Sequence changes in a minibinder against large ribosomal subunit protein uL5

The starting design was a 92-residue minibinder that met its target, large ribosomal subunit protein uL5, through four strands and its second helix. All structures and binding outcomes were predicted from modeled complexes, and none was measured.

Target sequence: MGGLKEKYVKEAVPRLKEAYGYANVMEIPRLTKVVLNVGVGKEASSNPKAVETAQADLATIAGQHPVVTRSKHSIANFKLRAGMPVGLKVTLRGQRMYNFLDKLISVVLPRLRDFQGVPADAFDGRGSYALGLKEQTVFPEIDFSKVDKMRGLEICIVTSAKTDAESRTLLEGIGMPFAKE

Starting binder sequence: GNYEVEVTSKDGTKFEVDVQGDEVYLDIITPDGDFYFDNNKNEKFKDIKERLKKLVEEFVKTGDEEKLVEELDKIWEELKPLYPDYYESEDQ

Structure prediction before any mutation:
């Protein structure tokens, strides 16, 4: 057991216990899942090949095949047809989640141009954290010479924490480099 | 296959079921709190794991959201006593 899960057990958990004093082990915040999203709605109608390319990129980044998220028919939105692709999503759990977060924190984030830390105000009020990356090429698995288009990627880190403060302590404990406020 | 399904019951409880090969994950999000259930290595919950896989496969085929919610509500009621008891027993 190396990598990020070990850091969670040996560094994040003690920090959380000291700061918040949990009554039992199941109350201690845990990383539950990481959700990766790429929007493809504008591209899907004009270039179906772009959706396939985006899906391949995301599969390479995640190590897991993405699902296509599709629009539901809505009376209020006549521009969207039922079944039309609007996004790509992959949900990482367990060891794949820990492996991805380790790569994100240790490899991807330090290589960002002019990196000053991740935003401290991107929590959702319920302990989840969202991070946007502007280009998939920040991931070392992506062959820069084969990229057809730069695509943004949203990374949502979902935790069992009940508050943003607890979630921040958890993410700091695993090495998330928050910007100074 | 791999399936990700999200549905919300009438009382606002949100169920997210994620089937990844032989692994099943059930997230239960309520106004009062969130519960994350991972039964993949515990034989005690083998029946719930298989019920969830079959339920999601049927939903993907039929689109019957009402049946999906009804069955997930039943599974949640079976799981509720285990969460409180488990938490309390670890305090002793």
């Amino acid at each position: 057991m190396g990598g990020l899960k070990e850091k969670y057990v040996k560094e994040a958990v003690p920090r959380l216990k000291e700061a918040y004093g949990y009554a039992n082990v199941m109350e201690i915040p845990r990383l539950t899942k990481v959700v990766l999203n790429v929007g493809v709605g504008k591209e899907a109608s004009s270039n179906p090949k772009a959706v396939e390319t985006a899906q391949a990129d995301l599969a390479t980044i995640a190590g897991q095949h993405p699902v296509v998220t599709r629009s539901k028919h809505s009376i209020a939105n006549f521009k969207l047809r039922a079944g039309m692709p609007v996004g790509l999503k992959v949900t990482l759990r367990g060891q794949r989640m820990y492996n991805f977060l380790d790569k994100l924190i240790s490899v991807v984030l330090p290589r960002l141009r002019d990196f000053q830390g991740v935003p401290a105000d991107a929590f959702d009020g319920r302990g989840s954290y969202a991070l946007g990356l502007k280009e998939q090429t920040v991931f070392p698995e992506i062959d820069f010479s084969k990229v057809d288009k730069m695509r943004g990627l949203e990374i949502c880190i979902v935790t069992s924490a009940k508050t943003d403060a607890e979630s921040r302590t958890l993410l700091e404990g695993i090495g998330m480099p928050f910007a100074k406020e | 296959g791999n399936y990700e399904v999200e549905v919300t019951s009438k009382d606002g409880t949100k169920f997210e079921v994620d089937v990844q090969g032989d692994e099943v994950y059930l997230d239960i999000i309520t106004p009062d709190g969130d519960f994350y259930f991972d039964n993949n290595k515990n034989e005690k919950f083998k029946d719930i794991k298989e019920r969830l896989k079959k339920l999601v496969e049927e939903f993907v085929k039929t689109g019957d959201e009402e049946k999906l919610v009804e069955e997930l509500d039943k599974i949640w009621e079976e799981l509720k006593p285990l969460y409180p008891d488990y938490y309390e027993s670890e305090d002793q």

Acidic side chains on the binder's strands faced basic ones on the target. Binder E4 formed a salt bridge with target K89, E16 with target K33, D18 with target R93, E23 with target R96, and D27 with target K33 and R93. Binder Q20 hydrogen bonded to the target's R96 and T91 backbone. Binder Y25, Y36 and Y87 rested against target R93, T32 and M26, respectively. This design served as the initial running best.

Step 1 made D18W in strand 2, where the aspartate lay against target R93 and paired with its charge. Predicted binding was about unchanged, and the change was not kept. In a shifted pose, the tryptophan covered target T91 and R93. Binder E23 lost its salt bridge to target R96, while strand 4 gained backbone hydrogen bonds to target R30 and K162, so gains may have offset losses.

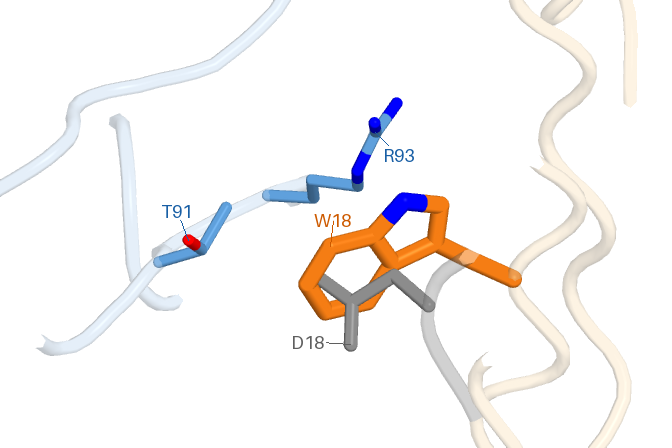
D18W is shown with target T91 and R93, with the old side chain in gray, the new one in orange and target residues in blue. Here and below, any dashes link polar atoms that lie close in one sampled model; the description keeps to bonds found in a majority of the models.

Step 2 made T30D in strand 3, at a threonine with no steady target contact. The variant looked like a worse binder than the running best in the model. It could not be placed reliably on the target, and the contacts did not explain why.

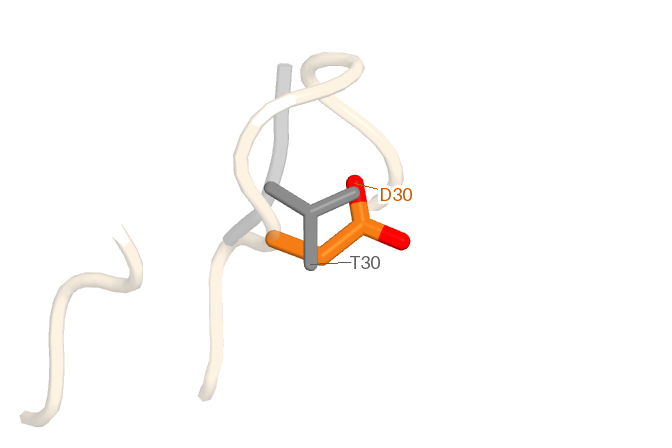
T30D is shown with no target residue near enough to draw.

Step 3 made Y25Q in strand 3, replacing the ring that lay on target R93. Predicted binding was worse than that of the running best. No dependable pose emerged, possibly because glutamine lacks the flat aromatic face that suits packing against arginine.

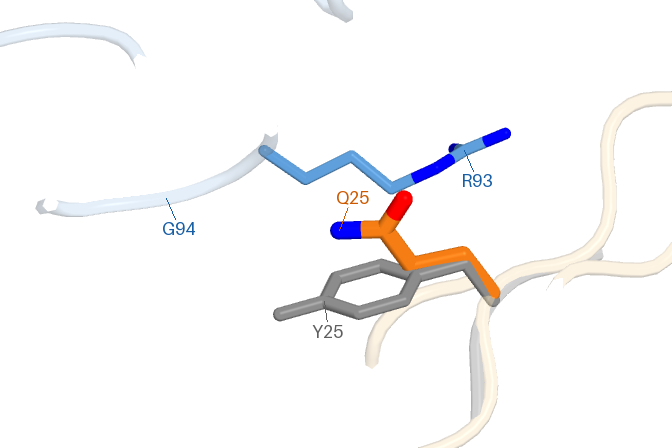
Y25Q is overlaid on the earlier pose, beside target R93 and G94.

Step 4 made E90Y in helix 2, where the glutamate had no lasting target partner. The binder was expected to bind about as well as the running best, which was retained. The pose moved, but the tyrosine only grazed target K5 and probably buried too little surface to matter.

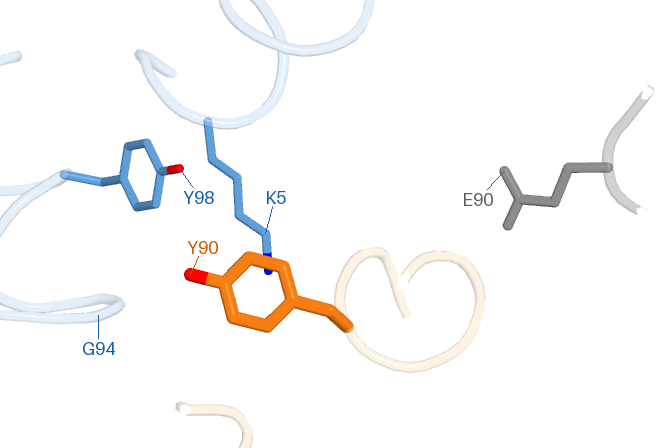
E90Y is shown with target K5, G94 and Y98, the old binder overlaid on the new pose.

Step 5 made E4R+D91S. In strand 1, binder E4 paired with target K89 and hydrogen bonded to target T91, while binder D91 had no regular contact. The complex was predicted to be less tight than the running best. Its pose was uncertain; arginine may have repelled target K89, but neither change was tested alone.

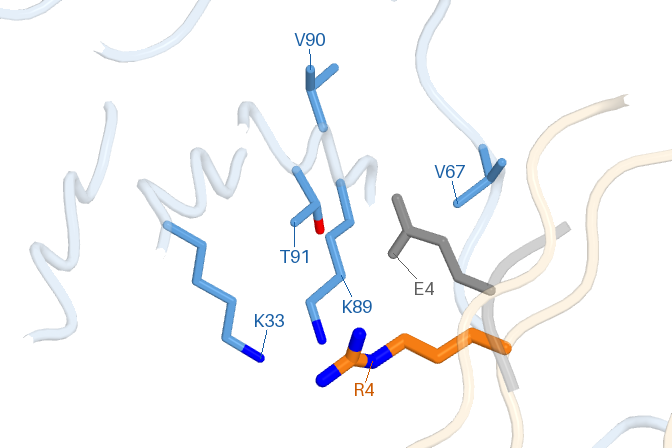
E4R is shown with target K33, V67, K89, V90 and T91.

Step 6 made D91L, replacing that same unengaged aspartate in helix 2. The computed result was far better, and the variant became the running best. The leucine settled against target Y8, V25 and I28, a hydrophobic patch that likely suited it better than a charged group. The pose shifted, bringing binder E4 onto target V67 and giving the binder's Y36 backbone a hydrogen bond to target R30, though binder K41 came near the like-charged target K5.

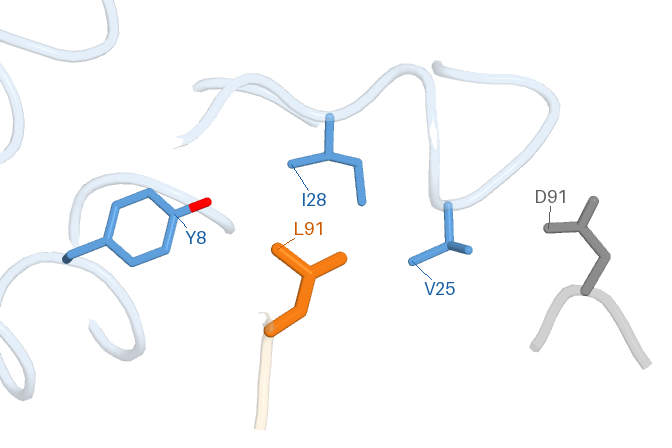
D91L is shown with target Y8, V25 and I28, the old binder overlaid on the new pose.

Step 7 made Y36P in strand 4, where the tyrosine touched target T32 and its backbone bonded to target R30. Predicted binding decreased. Proline touched both residues but lost the hydrogen bond, and binder D27 lost its salt bridge to target K33. Proline's constrained backbone may have fitted poorly in this version of the strand.

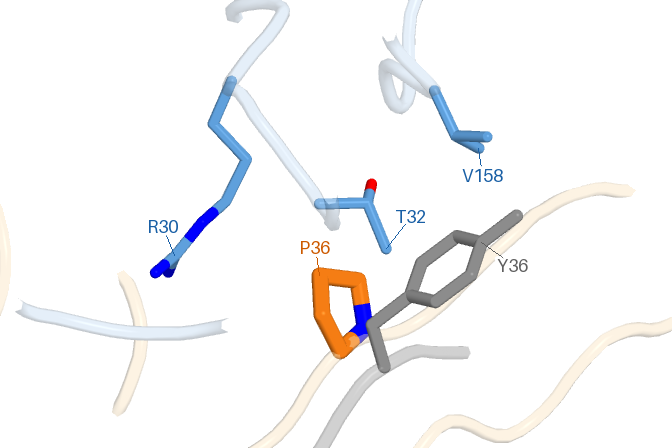
Y36P is shown with target R30, T32 and V158.

Step 8 made Y36P+L91F, changing that tyrosine together with the leucine on target Y8, V25 and I28. The modeled variant looked like a worse binder than the running best. Proline again met target R30 and T32, while phenylalanine lay on target K5, Y8 and V9. Since Y36P alone had also fared worse, the effect of phenylalanine remained unclear.

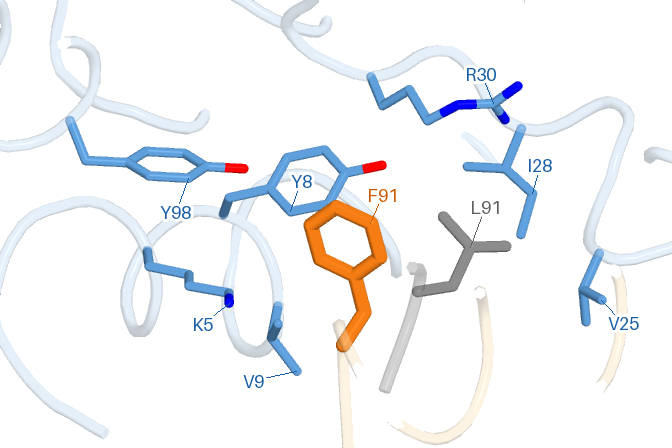
L91F is shown with target residues including K5, Y8, V9, V25 and I28.

Step 9 made Y87L in helix 2. The tyrosine lay against target V25, M26 and R30 and hydrogen bonded to the target's S160 and I28 backbone. Computed binding was worse than that of the running best. In a shifted pose, leucine kept only target V25 and M26, suggesting that the tyrosine's reach and hydroxyl group were useful.

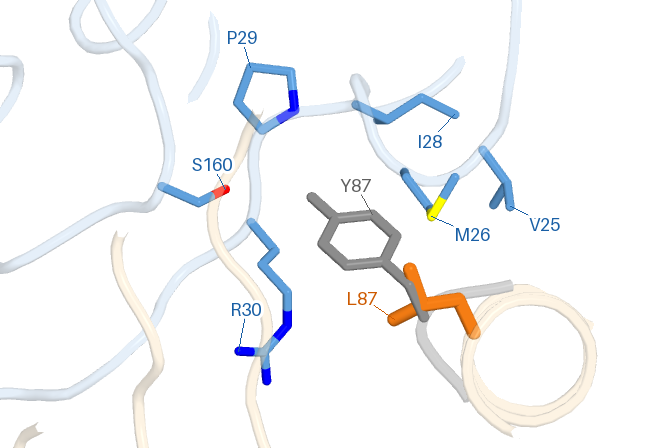
Y87L is shown with target V25, M26, I28, P29, R30 and S160.

Step 10 made D18V at the aspartate paired with target R93. The binder was predicted to be far weaker than the running best. It had no reliable pose. Valine plausibly supplied neither the charge of aspartate nor the broad surface that tryptophan had offered in its place.

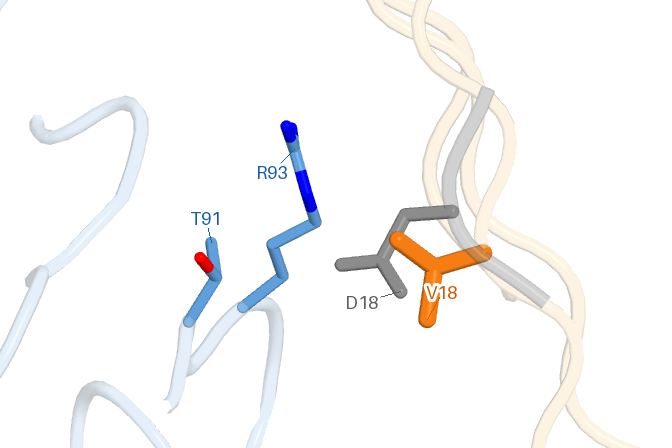
D18V is shown with target T91 and R93.

Step 11 repeated Y25Q, now alongside D91L, at the tyrosine resting on target R93. The modeled complex bound far less tightly than the running best. Glutamine still touched target R93 and hydrogen bonded to its backbone, but binder E4 lost its salt bridge to target K89, and binder Q20 its bond to target T91. The ring may have helped hold these neighboring strands in position on the target.

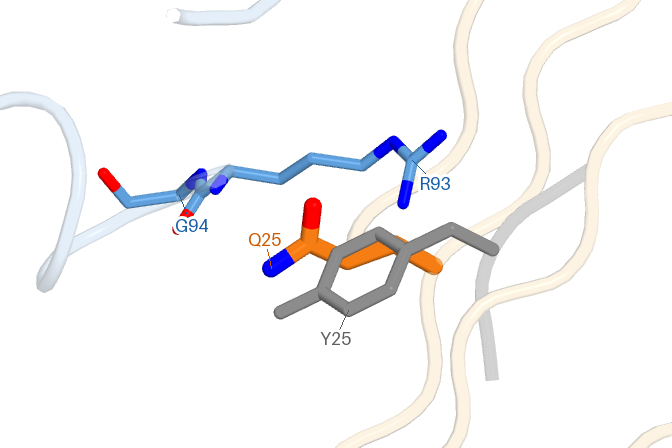
Y25Q is shown with target R93 and G94.

Step 12 made E4Y at the glutamate that contacted target V67, K89 and T91. The prediction was far worse than for the running best. No clear placement resulted. Tyrosine cannot replace the salt bridge to target K89, which may account for the decline.

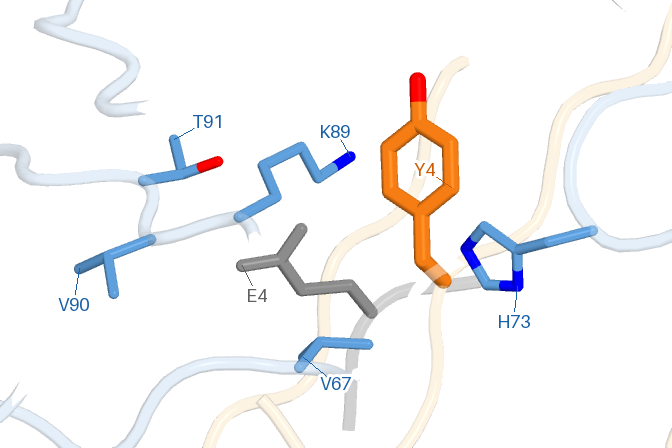
E4Y is shown with target V67, H73, K89, V90 and T91.

Step 13 made L91P at the leucine seated on target Y8, V25 and I28. Predicted binding fell sharply. The pose moved and proline held no steady contact, probably because it left the hydrophobic patch uncovered and disturbed the end of the helix.

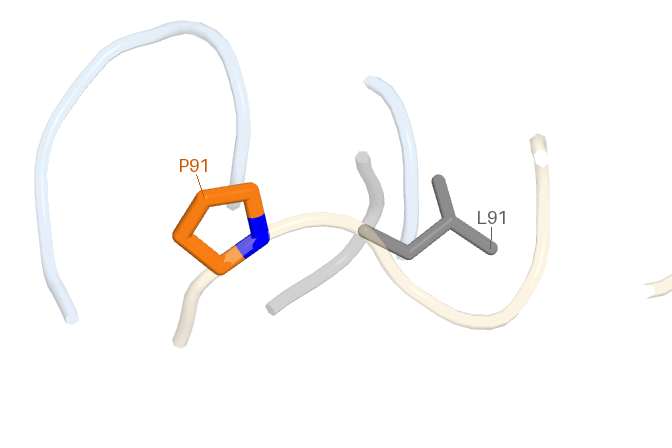
L91P is shown with the old binder overlaid on the new pose and no target residue near enough to draw.

Step 14 made Y83A in helix 2, where the tyrosine leaned on target M26. The variant looked like a better binder in the model and became the running best, carrying Y83A+D91L. Alanine still touched target M26. Binder D34 gained a salt bridge to target K162 and binder Y25 reached target G94, while binder D27 lost target K33 and binder Y36 traded its hydrogen bond to target R30 for packing. The smaller side chain may have let the surfaces settle together differently.

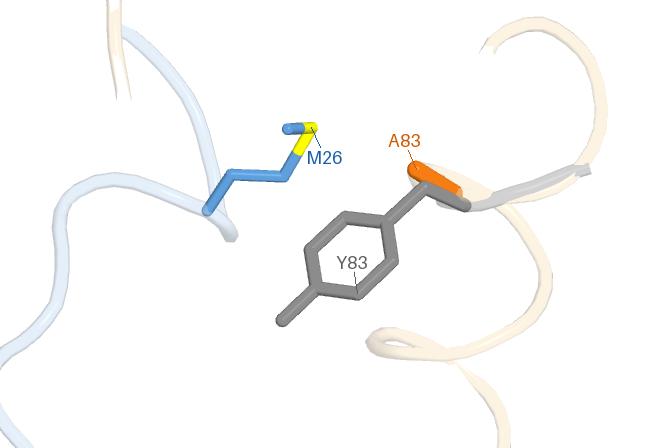
Y83A is shown with target M26, the old binder overlaid on the new pose.

Step 15 made E4D+D18I. Binder E4 then hydrogen bonded to target T91, and binder D18 still paired with target R93. Predicted binding was far worse than that of the running best. The pose was unresolved; shorter reach at position 4, lost charge at position 18, or both could have been responsible.

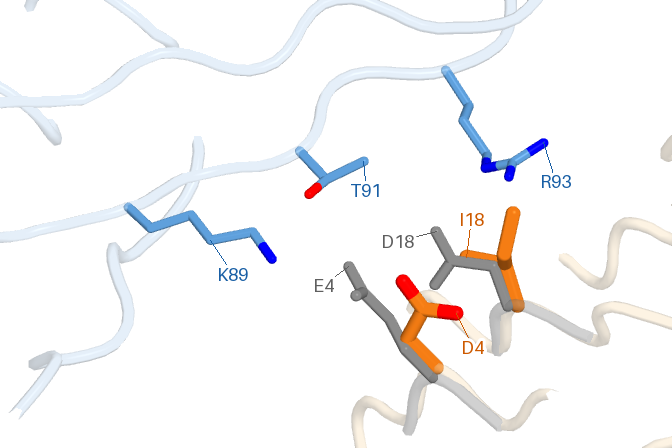
E4D+D18I is overlaid on the earlier pose, beside target K89, T91 and R93.

Step 16 made Y25E+Y36Q. Binder Y25 covered target R93 and G94, and binder Y36 covered target R30, T32 and S160. The binder was expected to be far weaker than the running best. It could not be positioned with confidence. Loss of aromatic packing was a likely cause, although the two changes were not separated.

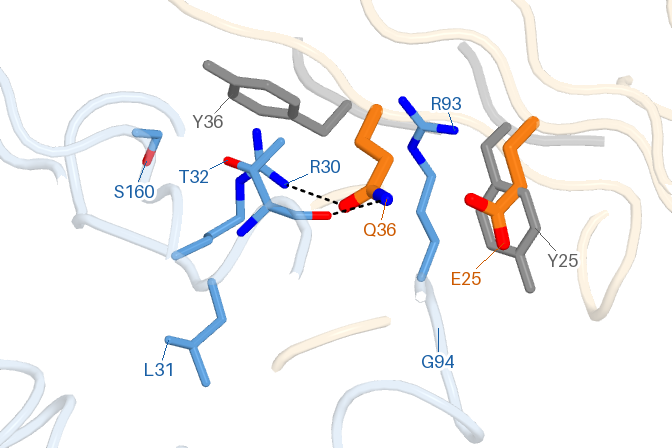
Y25E+Y36Q is shown with target R30, L31, T32, R93, G94 and S160.

Step 17 made D34T+Y36P in strand 4, where the aspartate paired with target K162 and the tyrosine lay on target R30, T32 and S160. The complex was predicted to bind more tightly than the running best, and both changes were kept. Threonine rested on target S160 and proline on target R30. Binder F35 reached target M26, binder Y87 met target R30, and the binder's D32 backbone hydrogen bonded to target K162. Because Y36P had fared worse earlier, its effect may have depended on D34T, Y83A or both, and neither new change could be credited alone.

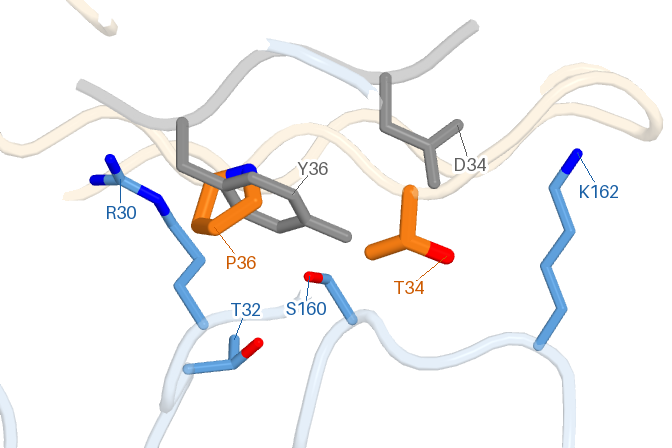
D34T+Y36P is shown with target R30, T32, S160 and K162.

The best design overall carried D34T+Y36P+Y83A+D91L. It was predicted to bind far better than the start, with a confidently modeled interface.

Final binder sequence: GNYEVEVTSKDGTKFEVDVQGDEVYLDIITPDGTFPFDNNKNEKFKDIKERLKKLVEEFVKTGDEEKLVEELDKIWEELKPLAPDYYESELQ

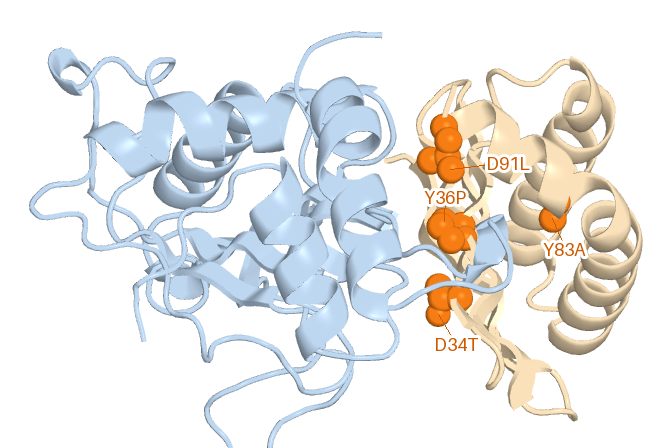
The final complex is shown with the target in pale blue, the binder in pale orange and side chains that differ from the start as orange spheres.

The predictions favored acidic binder strands facing the target's K33, K89, R93 and R96. Glutamate at binder position 4, aspartate at 18 and tyrosine at 25 appeared to carry this region, supported by the untested binder residues E16, Q20, E23 and D27. In helix 2, they favored leucine at 91, which finally lay on target V13 and V25, tyrosine at 87 across target V25, M26 and R30, and a small alanine at 83 beside target M26.

The predictions disfavored glutamine at binder position 25, tyrosine at 4, aspartate at 30, leucine at 87 and proline at 91. At 18, they tolerated tryptophan but not valine. Proline at 36 was favored only in the company of threonine at 34 and alanine at 83.